Interviewer: The target is an SMI1/KNR4 family protein from Brevibacillus, with this sequence: MILSEQYKALSKPNFSIMLELLFSPSSFNEIYLHLGHTKESEDQLKYSIRYATFSFMEPYEVLEVPVEQSIAEKIEEILCGSKISIIPQRYSMGLDGHSYILKVNRGFNKIEIRWWCEPDEEWAPLGELVELIFSQLPKKVRDY

The starting design is a 64-residue minibinder: MQELKEAFRKMTPDQLEVQLRFVEFRYARVKAEGDEGDPDTRAELYMLAMIAAYIQFLLRLMAN

Folding the sequences together gives this model.
Amino acid sequence: MILSEQYKALSKPNFSIMLELLFSPSSFNEIYLHLGHTKESEDQLKYSIRYATFSFMEPYEVLEVPVEQSIAEKIEEILCGSKISIIPQRYSMGLDGHSYILKVNRGFNKIEIRWWCEPDEEWAPLGELVELIFSQLPKKVRDY
Amino acid sequence: MQELKEAFRKMTPDQLEVQLRFVEFRYARVKAEGDEGDPDTRAELYMLAMIAAYIQFLLRLMAN
């Protein structure tokens, strides 16, 4: 089941989660992240990504980086406005490569979508989301 | 590897603790009985250490 409660280490008080993303390459390396915001004032949100990476050589820690307002707005536009097929025509999974799991919870409406590597054209907006999300991570994490 | 990681991600913390104990016991047995000069033994120890570290990482993510 998709639950932000399962990965409590990425949670914090007053943080509203817009999406959760797991990046899982064929190796053990992984990135678990929550993108969301806190309310700074009645009309102002501060966006950030809270994330943890697994690497055998690196110590465990939860980190937080800011997300640019314009990028967060593009992400929201894609989440709310994109049209995708319920199921793409092509499925693939191999021994080499990587997978993604995207989870979005808007109260009553919830989705979990998983795919391998670059999605087909029918799911192209998901690839755009990943690119925008990764653009906000430190280069060390993006190049990982 | 993807299949193994996906299997662990579906487990509860209690199930992960059981798996961690099994991996740790196997690691200790291979280390005590194996020939560390043998590349196959070293590869198995490395893989078991990686699996244990991954399980511990998941447990930390699930805890406060």

Where do they meet?

Designer: Every structure and outcome here comes from prediction, with no affinity measured. The binder's third helix lies across an aromatic surface formed by target Tyr7, Phe28, Tyr32, Phe54, Phe56 and Tyr60. Its first helix meets a more polar patch, including target Ser24, Glu30 and Arg114.

Interviewer: The first mutant is p.Arg60Gln, near the end of the binder's third helix. How does it fare?

Designer: It is more likely to bind, by the model, and becomes the incumbent, the best design so far and the basis for further substitutions. Arg60 rests against target Tyr60. Gln60 keeps that contact and adds a hydrogen bond to it through its own backbone. The shorter, neutral side chain may let the helix end settle more comfortably.

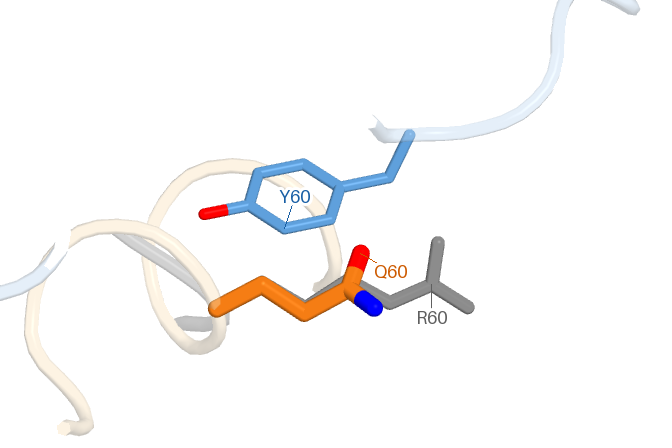
The p.Arg60Gln substitution beside target Tyr60, with the old side chain gray, the new one orange and the target residue blue. Here and below, any dashes link polar atoms that lie close in one sampled model; the text follows the consensus of the predictions, so the two can differ.

Interviewer: What about p.Met50Glu, further back along that helix?

Designer: This is expected to enhance affinity, so it is carried forward. Met50 touches target Phe28 and Phe56, while Glu50 also reaches Phe54. Elsewhere, binder Met1 gains target Ser27, and binder Gln2 loses target Ser26. A charge beside aromatic rings is not an obvious improvement, but glutamate's methylene groups may lie against them while its carboxylate stays in water.

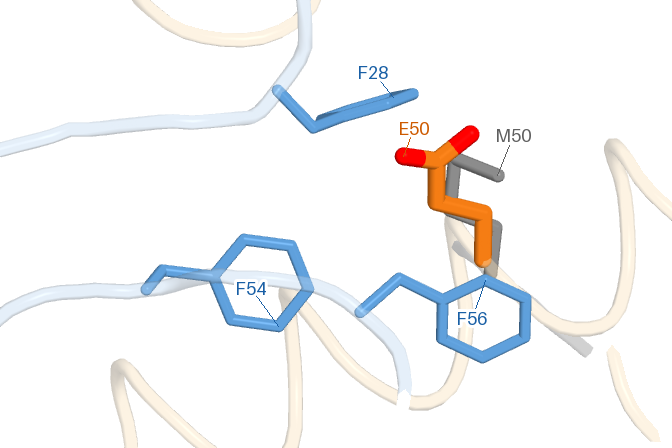
The p.Met50Glu substitution with target Phe28, Phe54 and Phe56.

Interviewer: And p.Ala53Leu, one turn along?

Designer: That mutant is far less likely to bind, by the model, and the incumbent stays. Ala53 sits against target Phe54 and Phe56, whereas the leucine version has no reliably predicted placement. I infer that the helix passes too close to those rings to accommodate a bulky side chain.

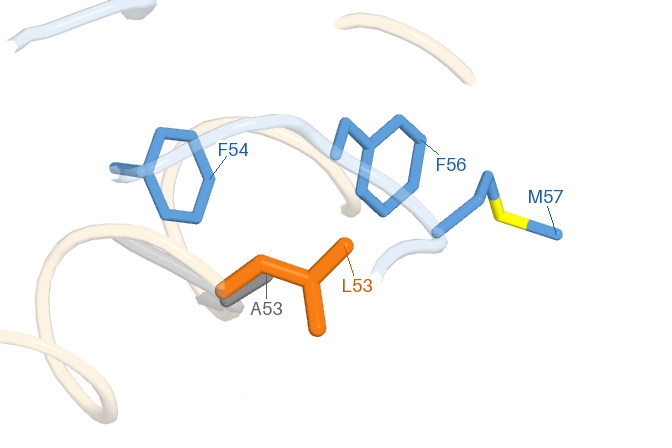
The p.Ala53Leu mutant laid onto the earlier pose, with target Phe54, Phe56 and Met57.

Interviewer: What happens with p.Leu61Thr, near the binder's C terminus?

Designer: It is expected to reduce affinity sharply, so leucine stays. In the incumbent, Leu61 nestles among target Tyr7, Leu10, Tyr32 and Tyr60, and its backbone hydrogen-bonds to those of target Lys8 and Ala9. The mutant cannot be positioned with confidence. Threonine, being shorter and more polar, probably fills this hydrophobic hollow poorly.

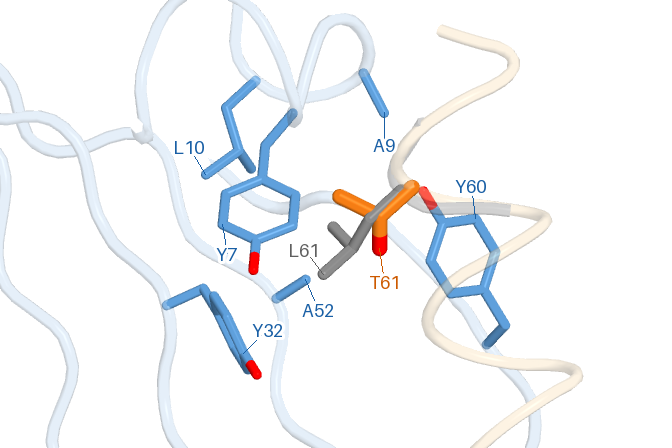
The p.Leu61Thr mutant overlaid on the earlier pose, near target Tyr7, Leu10, Tyr32 and Tyr60.

Interviewer: Next door in the binder, what does p.Met62His do?

Designer: By the model, binding becomes much less likely, and the substitution is dropped. Both side chains touch target Gln6 and Tyr7, and histidine adds a hydrogen bond to the Gln6 backbone. However, binder Ala49 loses target Phe56, binder Leu61 loses target Leu10, and binder Gln60 loses its hydrogen bond to target Tyr60. The local gain may come at the cost of the whole helix's fit.

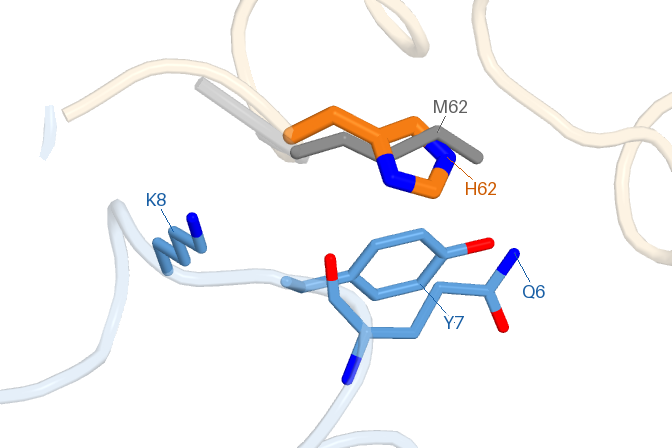
The p.Met62His substitution with target Gln6, Tyr7 and Lys8.

Interviewer: How about p.Ala53Ser together with p.Leu59Ile, both in the third helix?

Designer: The pair is expected to reduce affinity greatly and is not kept. Ser53 retains alanine's contacts with target Phe54 and Phe56, and neither residue at binder position 59 steadily touches the target. Binder Met1 and Leu61 lose target Ser27 and Leu10, respectively, and binder Gln60 again loses its hydrogen bond. This mutant cannot assign the blame to either substitution.

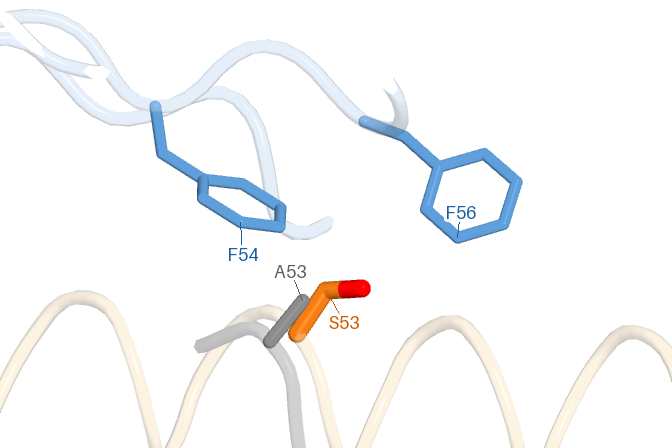
The p.Ala53Ser substitution with target Phe54 and Phe56.

Interviewer: What comes of p.Gln60Arg, which restores the starting residue?

Designer: The reversion is less likely to bind, by the model, so glutamine remains. Arginine still leans on target Tyr60, but the backbone hydrogen bond disappears, as does the contact between binder Leu61 and target Leu10. This agrees with the first mutant, now with Glu50 present in the binder.

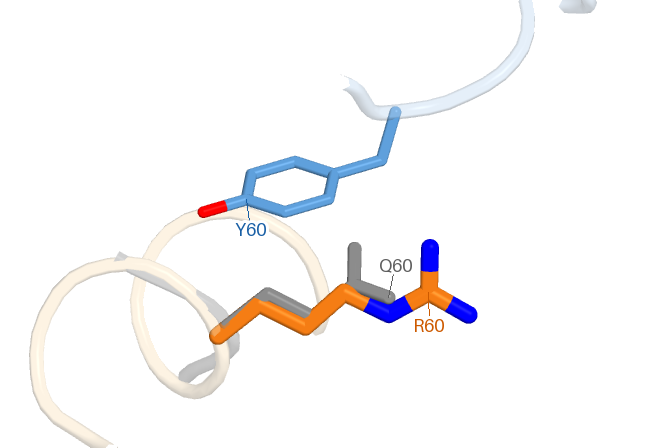
The p.Gln60Arg substitution beside target Tyr60.

Interviewer: And p.Glu50Ile combined with p.Gln60Tyr?

Designer: A large reduction in affinity is expected, leaving the incumbent in place. Glu50 lies against target Phe28, Phe54 and Phe56, and Gln60 against target Tyr60, but the mutant yields no dependable complex. More hydrophobic side chains do not automatically suit an aromatic surface, though either change could be responsible here.

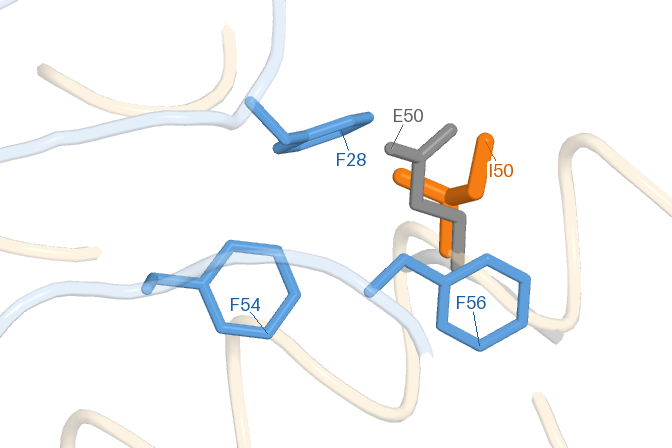
The p.Glu50Ile substitution laid onto the earlier pose, with target Phe28, Phe54 and Phe56.

Interviewer: What does the model make of p.Phe57Val, also in the third helix?

Designer: It finds this mutant far less likely to bind, and phenylalanine is retained. Phe57 spans target Tyr32, Ala52, Thr53, Phe54 and Tyr60. With valine, the binder's placement becomes uncertain. A small branched side chain presumably cannot cover the surface that the ring does, and valine is also less favorable in helices.

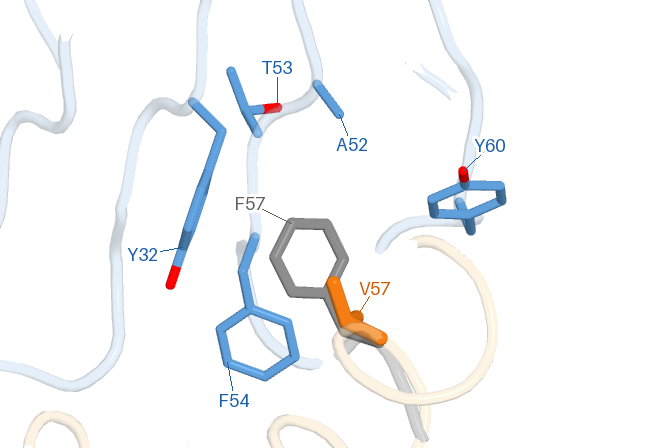
The p.Phe57Val mutant overlaid on the earlier pose, with target Tyr32, Ala52, Thr53, Phe54 and Tyr60.

Interviewer: Suppose p.Lys10Ser, in the first helix, accompanies p.Ala53Ser?

Designer: Together they are expected to enhance affinity, and this mutant becomes the incumbent. Binder position 10 only grazes target Met1, as lysine or serine, and Ser53 meets target Phe54 and Phe56 as alanine does. The contacts do not explain the gain. Since Ser53 also appears in a rejected pair, the accompanying substitution seems to matter.

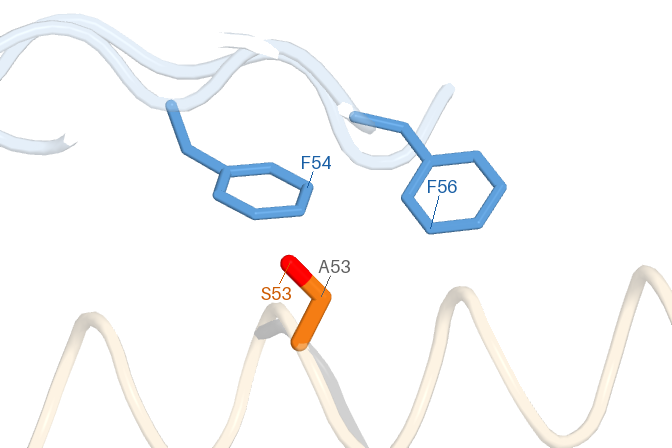
The p.Ala53Ser substitution next to target Phe54 and Phe56.

Interviewer: In the binder's second helix, what about p.Val23Pro with p.Glu24Gln?

Designer: Predicted affinity is essentially unchanged, and the pair is not adopted. Neither position makes lasting contact with the target, before or after. Proline often disrupts helices, but any effect here does not register in the outcome.

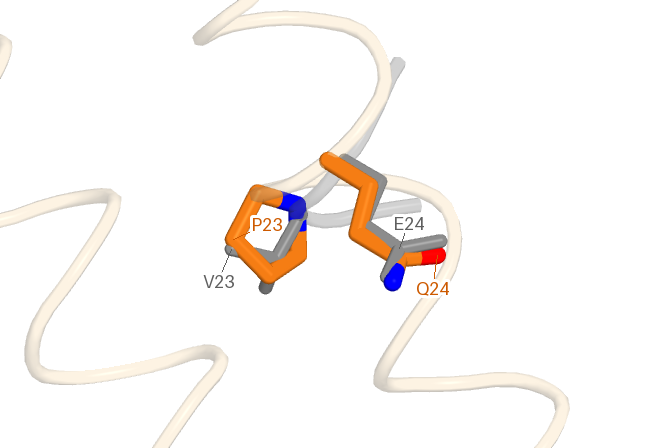
The p.Val23Pro and p.Glu24Gln substitutions, with no target residue close enough to draw.

Interviewer: How does a mutant with p.Arg9Trp, p.Tyr46Leu and p.Leu61Gln compare?

Designer: It is much less likely to bind, by the model, and none of these is kept. In the incumbent, Arg9 forms a salt bridge with target Glu30, hydrogen-bonds to target Ser24 and touches target Leu22 and Tyr32, although it lies near the like charge of target Arg114. Binder Tyr46 meets target Phe56, and binder Leu61 fills its hydrophobic hollow. No trustworthy arrangement emerges for the mutant. Losing the salt bridge or burying a polar glutamine could hurt, but the effects cannot be separated.

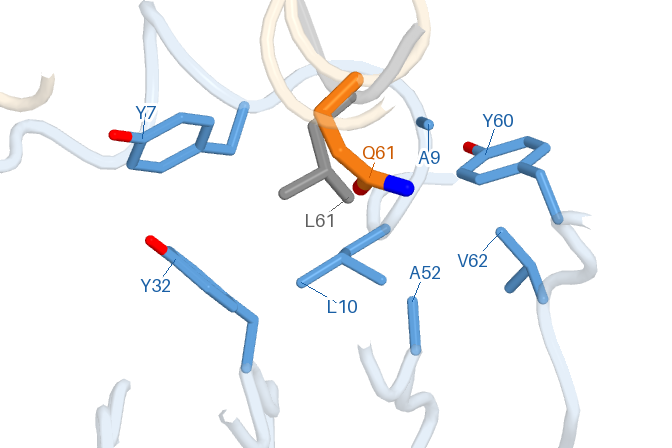
The p.Leu61Gln substitution laid onto the earlier pose, near target Tyr7, Leu10, Tyr32 and Tyr60.

Interviewer: And p.Ala49Asp with p.Phe57Asn, along the third helix?

Designer: These are expected to reduce affinity severely, so the incumbent stands. Ala49 touches target Phe56, and Phe57 covers the patch around target Tyr32 and Phe54. The model cannot settle on a complex for the mutant. Both substitutions put polar groups where nonpolar ones sat, which probably makes shedding water costly, though neither is isolated here.

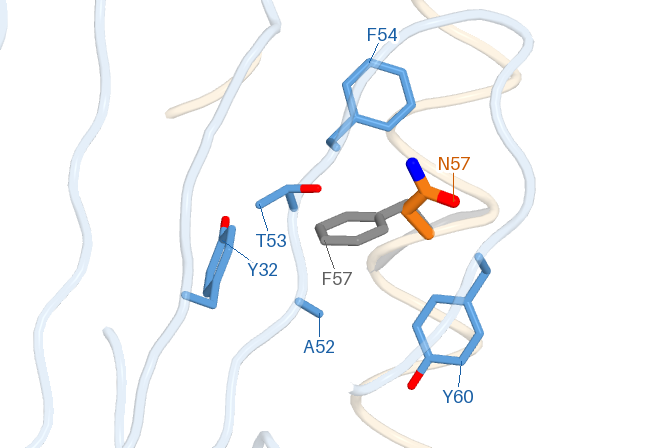
The p.Phe57Asn substitution overlaid on the earlier pose, near target Tyr32, Phe54 and Tyr60.

Interviewer: Back in the first helix, what follows from p.Lys5His?

Designer: Binding is far less likely, by the model, and lysine stays. Lys5 makes a salt bridge with target Glu30, lies along target Phe28, and hydrogen-bonds to target Ser24 and the backbones of Pro25 and Ser27. The histidine mutant has no convincing docked position. Shorter and mostly uncharged, histidine probably cannot sustain that network.

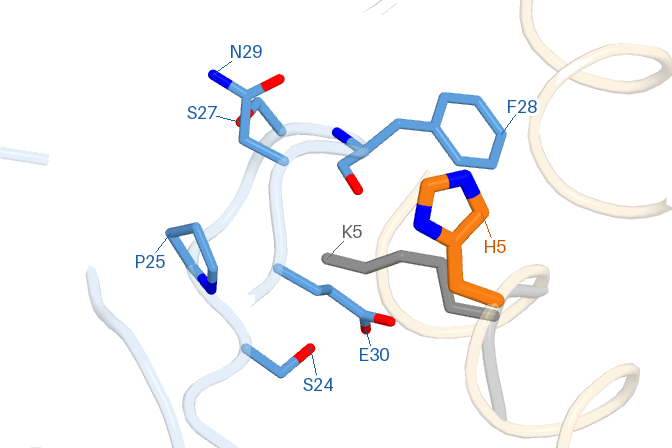
The p.Lys5His mutant laid onto the earlier pose, near target Ser24, Pro25, Ser27, Phe28 and Glu30.

Interviewer: What about p.Glu24Gln and p.Phe25Asn in the second helix, plus p.Leu59Ile in the third?

Designer: This combination is expected to enhance affinity, and all three enter the incumbent. None of the old or new residues steadily touches the target, so contacts offer no explanation. An effect on the binder's own fold is possible. Asn25 is the only substitution not seen earlier, but the backgrounds differ, so it cannot take sole credit.

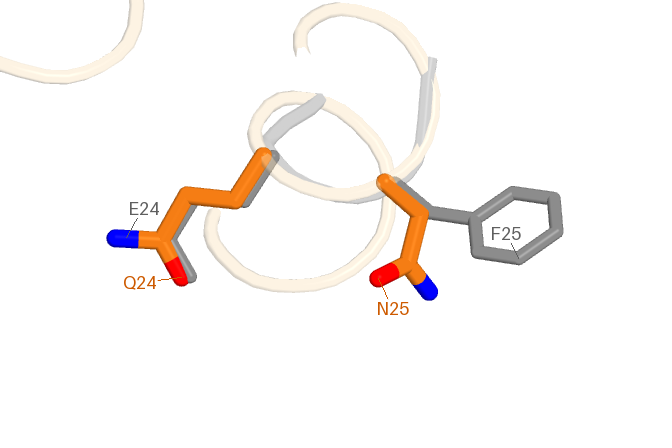
The p.Glu24Gln and p.Phe25Asn substitutions, with no target residue near enough to show.

Interviewer: How does p.Ala49Tyr fare in the third helix?

Designer: By the model, it is less likely to bind, so alanine is kept. Both residues contact target Phe56, and the larger ring gains no new partner. The contacts leave the cause unclear, though tyrosine may be awkward to fit there.

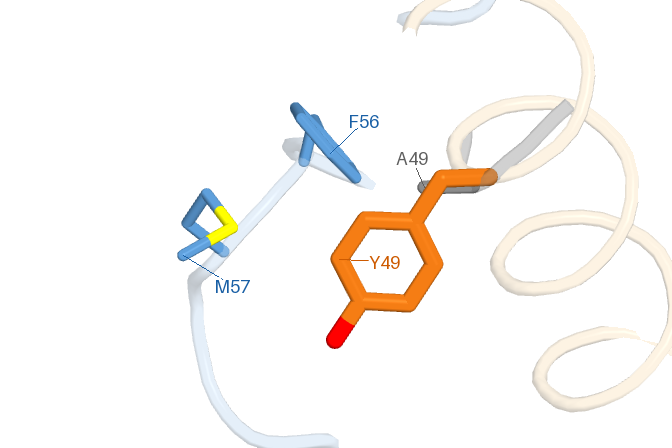
The p.Ala49Tyr substitution with target Phe56 and Met57.

Interviewer: And p.Glu6His, in the first helix?

Designer: The mutant is about as likely to bind, by the model, and the incumbent is unchanged. Glu6 forms a salt bridge with target Arg114, which histidine only brushes, while binder Gln2 gains a hydrogen bond to target Ser99. Either the bridge contributes little or the new bond compensates.

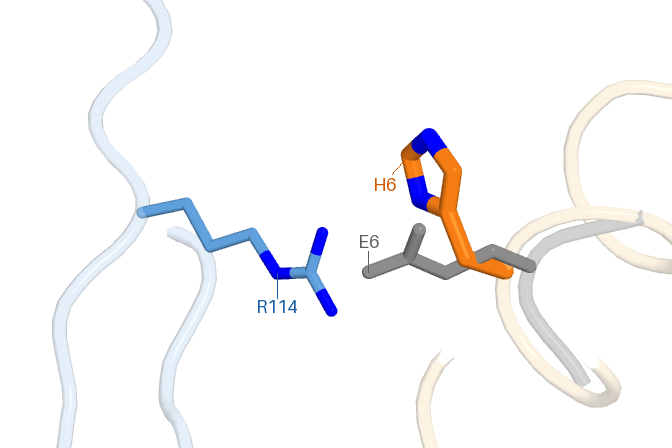
The p.Glu6His substitution beside target Arg114.

Interviewer: Which design comes out best overall?

Designer: The one carrying p.Lys10Ser, p.Glu24Gln, p.Phe25Asn, p.Met50Glu, p.Ala53Ser, p.Leu59Ile and p.Arg60Gln: MQELKEAFRSMTPDQLEVQLRFVQNRYARVKAEGDEGDPDTRAELYMLAEIASYIQFLIQLMAN

By the model, it is far more likely to bind than the starting design, and its interface is confidently predicted. Binder Gln60's hydrogen bond and binder Glu50's contact with target Phe54 are absent from this complex, so neither appears essential.

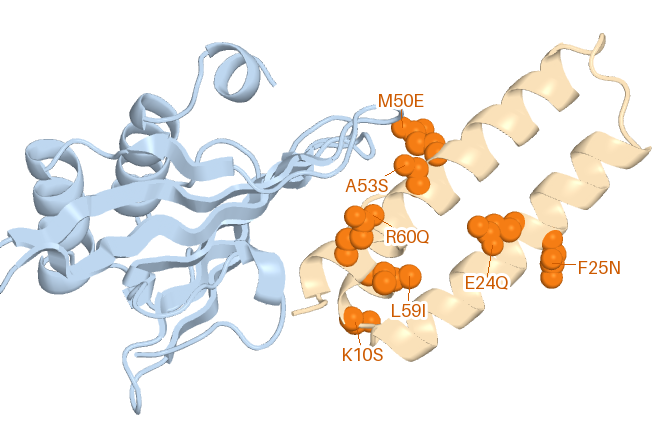
The whole final complex, with the target pale blue, the binder pale orange and side chains that differ from the start as orange spheres.

Interviewer: So what does this target want from a binder?

Designer: The predictions favor large hydrophobic side chains at binder Phe57 and Leu61, against the target's aromatic surface, with Met62 beside target Tyr7. They also favor a long, positively charged Lys5 reaching target Glu30 and the nearby backbone. Binder Gln2, Arg9 and Tyr54 add polar contacts, although none is varied alone.

Near target Phe54 and Phe56, small binder residues are preferred: alanine at 49, and alanine or, depending on context, serine at 53. Glutamate is favored over methionine at binder position 50, and glutamine over arginine at 60, while position 6 tolerates histidine. The predictions argue against bulk at 49 or 53, smaller or polar residues at 57 or 61, and histidine at 5 or 62.